# Fitting an antibody Fv to a Pseudomonas resolvase HTH domain

The chemical problem at this site is its mixed surface. On this resolvase HTH domain-containing protein from Pseudomonas, aromatic rings lie among arginines and small polar residues, next to a loop with exposed backbone. An antibody has to cover the nonpolar parts while finding partners for the polar groups it takes out of water.

Target sequence: MSKVTHQQKVEAIRNSGLTYAEIAERCDVDTSTIFRIRQGSIADPRYSVGLAIDGLYCGVMRKKAKHAA

Starting Fv: VH: QVQLVQSGAEVKKPGASVKVSCKASGYTFTTLAINWMRQAPGQGLEWMGWINPKTGSTTYADKFQGRVTFTLDTSISTAYMELSRLRSDDTAVYYCARPGGDYPGLDYWGQGTLVTVSS VL: DVVMTQSPLSLPVTLGQPASISCRSSQSVLAEDNITFLHWYLQKPGQSPQLLIYLISKRVSGVPDRFSGSGSGTDFTLKISRVEAEDVGVYYCMQLLQLLYTFGQGTKLEIK

Predicted structure:
């Protein structure tokens, strides 16, 4: 099973309706950092940022699974 | 200390290829993209493209599409740029660079590699 | 393709006086959510370029506060409030739009 990258997780979170600014606030980083993760310039974010993205992504995926059922 | 160290100067004939290396140290190599630029003598900077060192995904500037290839050897924290079918107007200093970790913009640059293409 | 046009291309300045460098893009450089990836570099003689300003107006740590950036849309400006001898070199603006970086042609600053 391919591991979902933080780039792909940010894309999913954006597609769920959050802006880069909203994601950045929850990750405690500058808005440009989230854009750079999605674009691939930051290939692997630091631990705290990655963990926050993982949390947001899990929330998005739970909502998608609930609606698909 | 973040450092990008490039391979030495090259002299090539038209039609040949050149491969420039860029060895990174002072950070985890797979975390930040490696960008390639060049600068012809007396002229400005020109962006060639970038590579994602975690996935190997590449983006090439249109001008170089089909002639440039970026590769990696993550075991030695090294990026490579290969430019093929060299012409005299490919004579330039070639740079690798990475962005800042916490901010955009190319914050760390290699020392440059002069590639001279002459018949 | 985005074209970045700098002016002037040559900028002789008296030591201690202000300098202003213009960078104009051929189209708006707003990314998603109105982020503008516009950066300024200085290439001192014989050196690799160094990042001075990112995201229009933010200084890299260690860059003196006599450097400031401003602008929006297609027009951007780098100002040096009082030019010092160490400021000599070629200044480049650079933008990122749609994963593509483009440099301006450079402005050579020199002390007259």
């Amino acid at each position: 099973m391919s591991k979902v990258t933080h780039q792909q997780k940010v894309e999913a979170i954006r597609n769920s309706g959050l802006t880069y600014a909203e994601i950045a606030e929850r990750c405690d980083v500058d808005t440009s950092t989230i854009f750079r993760i999605r674009q691939g310039s930051i290939a692997d974010p630091r631990y705290s940022v990655g963990l926050a993205i993982d949390g947001l992504y899990c929330g998005v995926m739970r909502k998608k699974a609930k609606h698909a059922a | 200390q973040v450092q990008l160290v490039q391979s030495g100067a090259e002299v090539k004939k038209p039609g040949a290829s050149v491969k420039v290396s860029c060895k990174a140290s002072g950070y985890t190599f797979t975390t930040l993209a490696i960008n390639w630029m060049r600068q012809a003598p007396g002229q400005g900077l020109e962006w060639m493209g970038w590579i994602n060192p975690k996935t190997g995904s590449t983006t090439y500037a249109d001008k170089f599409q089909g002639r440039v290839t970026f590769t990696l050897d993550t075991s030695i924290s090294t990026a490579y740029m290969e430019l093929s079918r060299l012409r005299s107007d490919d004579t330039a200093v070639y740079y690798c660079a990475r962005p800042g970790g916490d901010y955009p913009g190319l914050d760390y640059w290699g020392q440059g590699t002069l590639v001279t293409v002459s018949s | 393709d985005v074209v970045m046009t700098q002016s002037p291309l040559s900028l002789p300045v008296t030591l201690g006086q202000p300098a202003s460098i213009s960078c104009r893009s051929s189209q708006s450089v707003l990314a998603e959510d109105n982020i503008t990836f516009l950066h300024w570099y200085l290439q001192k003689p014989g050196q690799s370029p160094q990042l001075l300003i990112y995201l229009i107006s933010k200084r890299v740590s260690g860059v003196p506060d006599r450097f400031s950036g401003s602008g929006s849309g297609t027009d951007f400006t780098l100002k040096i409030s009082r030019v010092e001898a160490e400021d000599v070199g070629v200044y480049y603006c650079m933008q990122l739009l749609q994963l593509l970086y483009t440099f301006g042609q450079g402005t050579k600053l020199e002390i007259k």

All structures and outcomes here come from computational prediction, with no assay behind them. Numbering is sequential along each chain rather than by an antibody scheme. Each mutant is compared with the incumbent, meaning the best design up to that point.

## The light-chain loops and the target's helices

Light-chain A31L, in CDR-L1, is a better predicted binder and becomes the incumbent. Alanine already touches target F35, and leucine keeps that partner, probably covering more of the ring with its larger nonpolar side chain. The gain comes even though neighbouring light-chain E32 loses a hydrogen bond to target Y20 and a salt bridge to target R38.

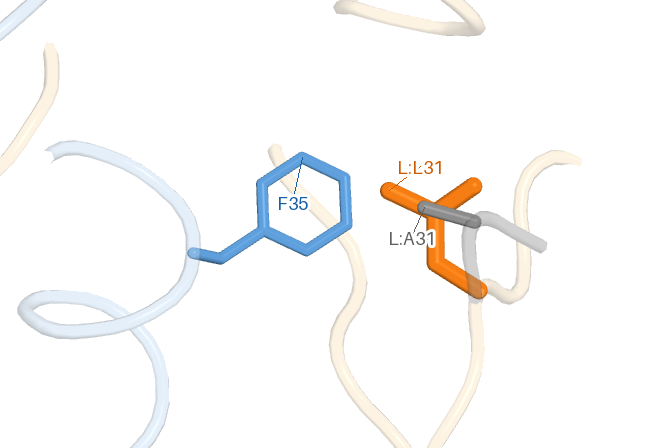
Light-chain A31L beside target F35, with the old side chain gray, the new one orange and the target blue. In every panel, a dashed line is a polar contact in that particular model; a bond that most other predictions lack is treated as absent in the text.

Light-chain I35V comes out ahead in the prediction and is carried forward. Isoleucine at this CDR-L1 position contacts only target T31 in the incumbent, whereas valine meets target T31, S32 and F35. A smaller side chain may let the loop settle more comfortably against the helix.

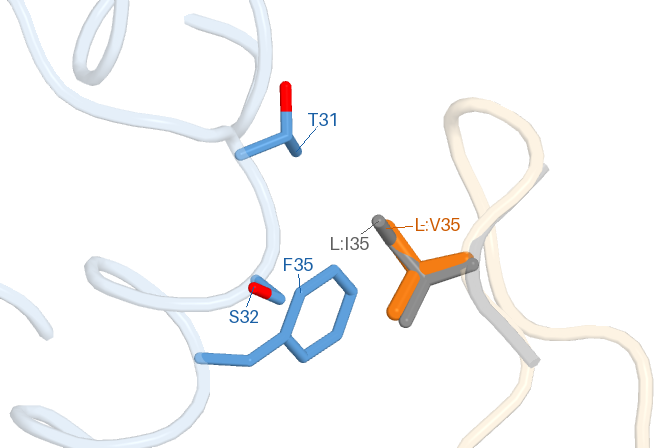
Light-chain I35V with target T31, S32 and F35.

For light-chain L100P, in CDR-L3, the predicted effect is positive, and the change joins the incumbent. Neither residue makes a steady target contact, so the benefit is presumably indirect, perhaps through proline restricting the loop's shape.

Elsewhere, light-chain L31 now reaches target Y20, and heavy-chain P104 meets target S32. Light-chain E32 trades its salt bridge with target R14 for a hydrogen bond to the target Y20 backbone, while light-chain D33 loses its bonds to the backbone of target Y20 and A21.

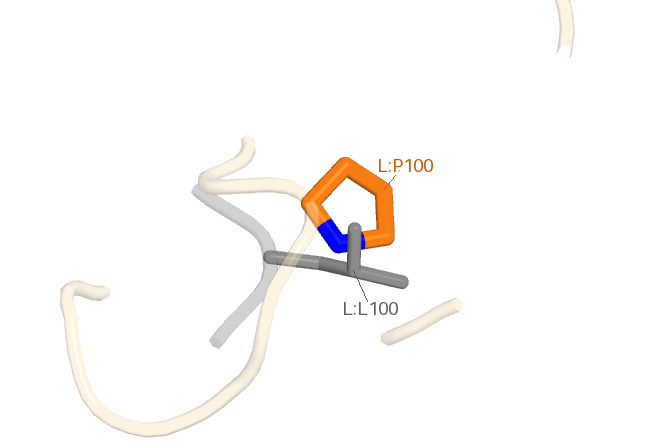
Light-chain L100P, with no target residue near enough to draw.

Light-chain L31A, a reversion, is predicted to be harmful, so leucine stays. Leucine spans target Y20 and F35, but alanine reaches only F35. The salt bridge to target R14 and the light-chain D33 hydrogen bonds return without making up the difference, which suggests that covering the aromatic rings matters more.

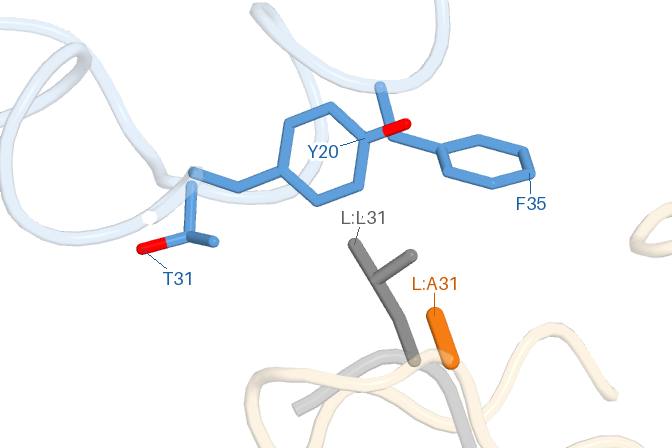
Light-chain L31A with target Y20, T31 and F35.

## Around the target's arginines and the adjoining loop

Heavy-chain Y103H, in CDR-H3, is predicted to be harmless but no improvement, and the incumbent stands. Both residues hydrogen-bond to target R36 through their backbone, which plausibly explains why the choice of ring matters little.

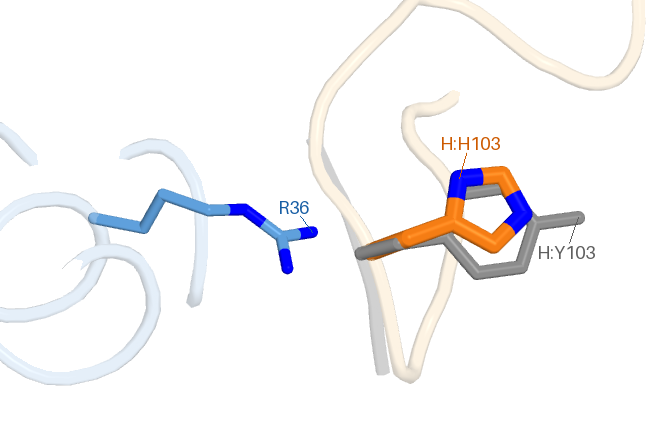
Heavy-chain Y103H beside target R36.

Heavy-chain P53I is a far poorer predicted binder and is dropped. This CDR-H2 proline rests against target A43, which isoleucine only grazes despite its size. The compact ring probably supplies a close fit or a loop shape that a branched side chain cannot reproduce.

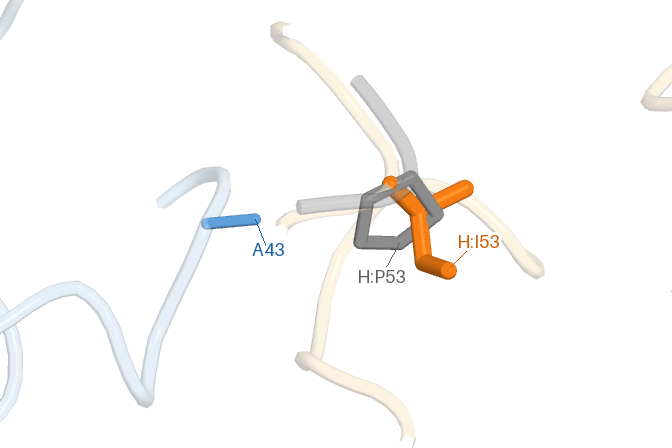
Heavy-chain P53I beside target A43.

Heavy-chain D102E comes out level in the prediction, so aspartate remains. Either acid forms the salt bridge from CDR-H3 to target R46. Arginine's long, flexible side chain can likely accommodate the extra methylene in its partner.

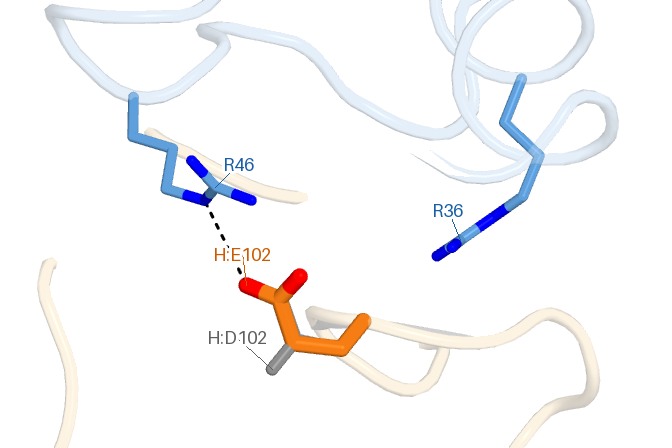
Heavy-chain D102E with target R36 and R46.

## From the target's F35 helix to S41

With light-chain F37Y, the predicted effect is negative, and phenylalanine is kept. Both rings lie against target S32 and F35, but the rest of CDR-L1 shifts. Light-chain V35 leaves target S32, and light-chain E32 gives up the target A21 backbone for target R14, while light-chain D33 picks up target A21. The added hydroxyl may be hard to accommodate, though the ring's own contacts do not explain the loss.

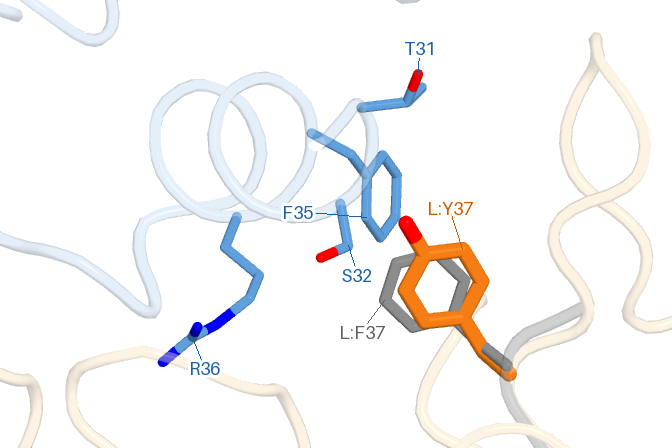
Light-chain F37Y with target T31, S32, F35 and R36.

Heavy-chain P99N falls behind in the prediction and is set aside. Proline, at the base of CDR-H3, only brushes target R36 and S41, and asparagine makes firmer contact with S41. Further along the loop, however, heavy-chain D102 loses its salt bridge to target R46, heavy-chain Y103 its backbone bond to target R36, and heavy-chain P104 its contact with target S32. Proline seems to position the residues that follow it.

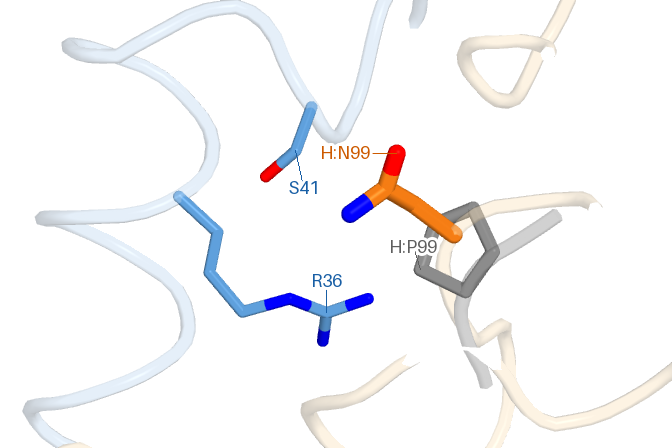
Heavy-chain P99N with target R36 and S41.

Heavy-chain A33Q, in CDR-H1, is predicted to be very harmful, so alanine stays. Alanine sits against target S41, with a hydrogen bond joining their backbones. Glutamine keeps this arrangement and also touches target G40 and bonds to its backbone, so the contacts alone do not explain the drop. Where two backbones approach this closely, a long polar side chain may cost more in crowding and lost hydration than it earns.

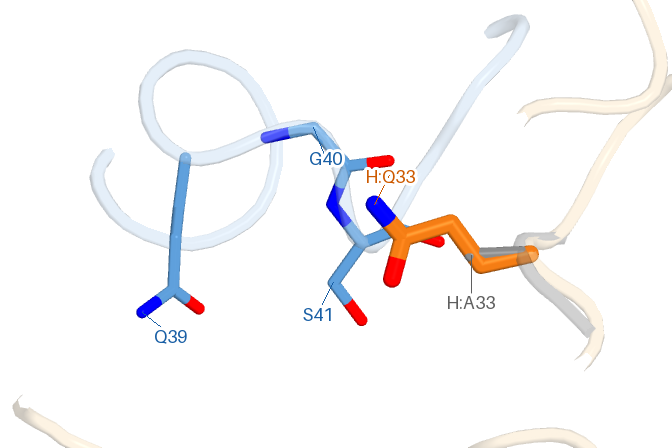
Heavy-chain A33Q with target Q39, G40 and S41.

## CDR-L1 and the aromatic patch

Light-chain V35P makes no appreciable predicted difference, and valine remains. Proline keeps the contact with target T31 but lacks the one with target S32, while light-chain E32 switches from the target A21 backbone to target R14. Valine's earlier advantage over isoleucine may therefore owe more to compactness than to touching target S32.

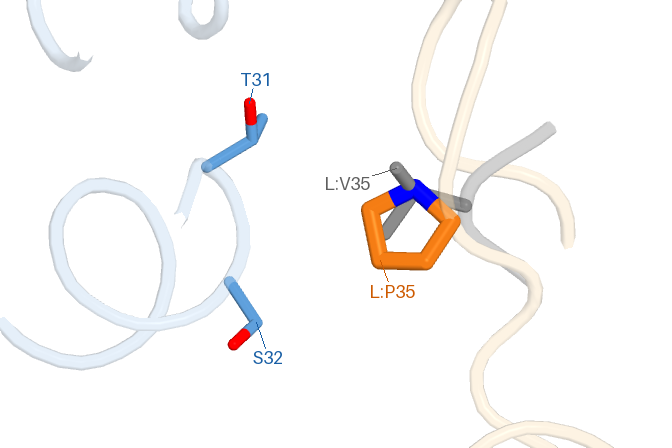
Light-chain V35P with target T31 and S32.

Light-chain L31H comes out far behind in the prediction and is discarded. Histidine touches target Y20 and F35, as leucine does, but its polar nitrogens are probably less suited to burial against those rings. Light-chain E32 also loses its bonds to the backbone of target Y20 and A21, pairing with target R14 as light-chain D33 takes those bonds over. Taken with the alanine result, this suggests that the position needs both reach and nonpolar character.

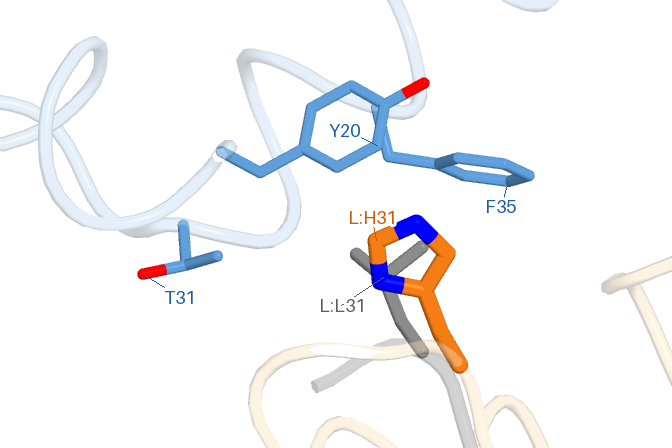
Light-chain L31H with target Y20, T31 and F35.

## CDR-H3 and CDR-H1 along target R36 to D44

The predicted effect of heavy-chain G100A is neutral, so the incumbent keeps glycine. The backbone hydrogen bond to target R36 survives the added methyl group. Heavy-chain G101 gains its own backbone bond to that arginine, with no evident benefit.

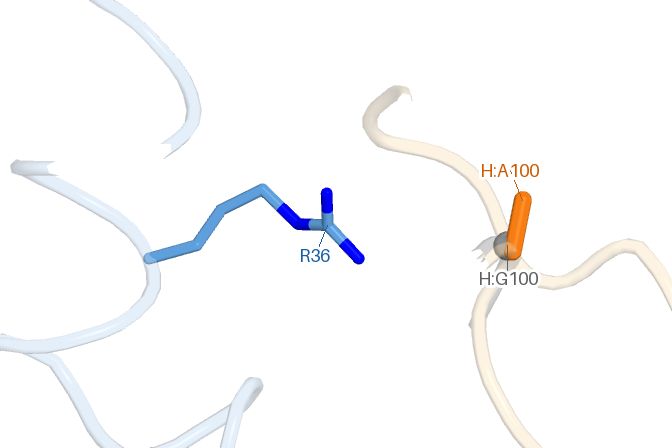
Heavy-chain G100A beside target R36.

Heavy-chain G100S is about as good a predicted binder as the incumbent and is not adopted. Serine makes the same backbone bond to target R36 as glycine. The position apparently has room for a small side chain, whether polar or not.

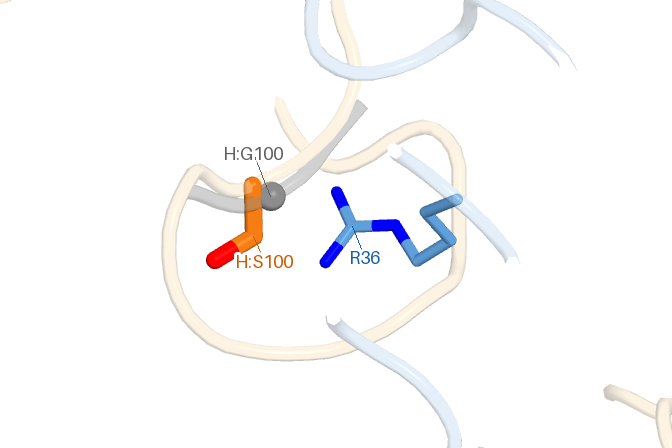
Heavy-chain G100S beside target R36.

Heavy-chain L32T is a poorer predicted binder, and leucine is retained. Leucine lies against target I42, a natural hydrophobic partner. Threonine loses that contact and merely skims target S41 and A43, while heavy-chain T31 stops leaning on target D44. Threonine is probably too short and polar to cover the isoleucine.

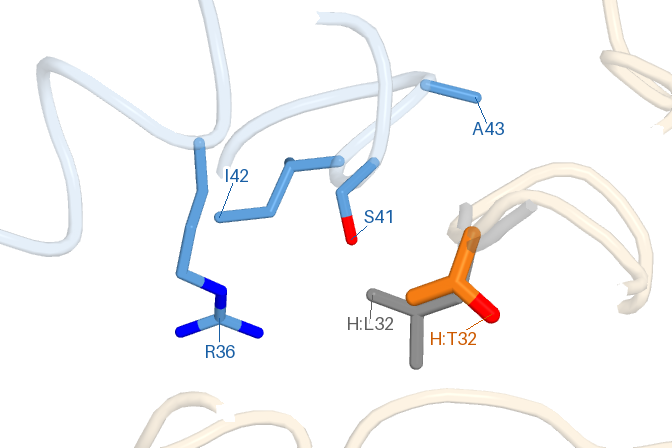
Heavy-chain L32T with target R36, S41, I42 and A43.

Heavy-chain T31S ties with the incumbent in the prediction and is not carried forward. Serine gives up threonine's packing against target D44 but preserves the backbone-to-backbone hydrogen bonds with target A43 and D44. Those bonds appear to be this position's main contribution.

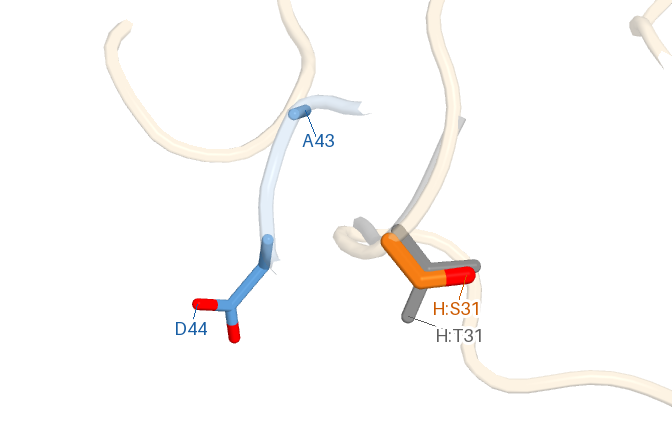
Heavy-chain T31S with target A43 and D44.

Heavy-chain P99M is predicted to be harmful, leaving proline in place. Methionine presses against target R36 and S41, which proline hardly reaches, yet heavy-chain Y103 loses its backbone bond to target R36. Both a polar and a nonpolar replacement break that bond, supporting the inference that proline shapes CDR-H3.

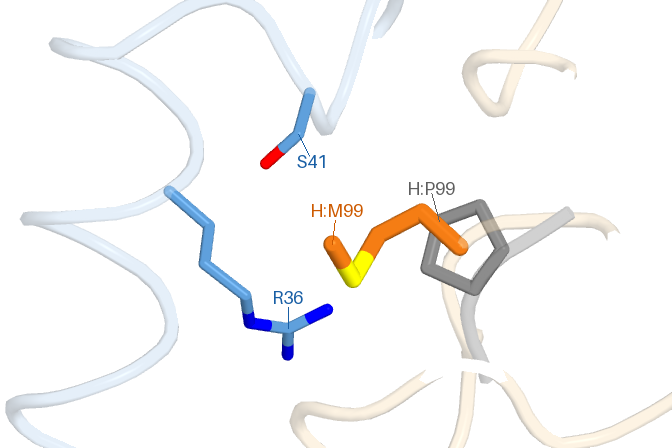
Heavy-chain P99M with target R36 and S41.

## The whole interface

The best design overall is light-chain A31L/I35V/L100P with the heavy chain unchanged, and it is a far better predicted binder than the start.

Final Fv: VH: QVQLVQSGAEVKKPGASVKVSCKASGYTFTTLAINWMRQAPGQGLEWMGWINPKTGSTTYADKFQGRVTFTLDTSISTAYMELSRLRSDDTAVYYCARPGGDYPGLDYWGQGTLVTVSS VL: DVVMTQSPLSLPVTLGQPASISCRSSQSVLLEDNVTFLHWYLQKPGQSPQLLIYLISKRVSGVPDRFSGSGSGTDFTLKISRVEAEDVGVYYCMQLLQLPYTFGQGTKLEIK

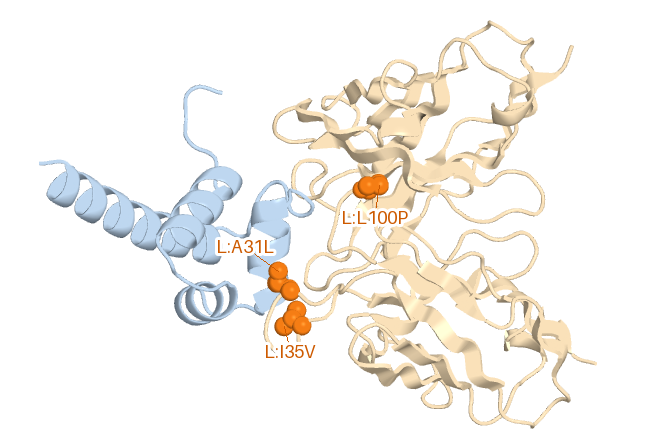
The final complex, with the target pale blue, the binder pale orange and the side chains of light-chain A31L/I35V/L100P as orange spheres.

In the light chain, the predictions favor nonpolar cover for the target's helices: leucine at 31 across target Y20 and F35, phenylalanine at 37 against target S32 and F35, and a compact valine or proline at 35 beside target T31. They also favor proline at light-chain 100 and heavy-chain 99, probably for loop shape.

In the heavy chain, they favor a close fit along the target's loop, with leucine at 32 on target I42, alanine at 33 on target S41 and proline at 53 on target A43. Heavy-chain 31, 100 and 103 bond through their backbones and tolerate the modest changes tried, and either acid serves at heavy-chain 102 opposite target R46.

The changes to avoid, by these predictions, are adding polarity at light-chain 31 or 37, shortening the leucines at light-chain 31 and heavy-chain 32, putting a long polar residue at heavy-chain 33, and replacing heavy-chain P53 or P99. At this site, an extra contact is not enough to justify a side chain that may disturb the fit around it.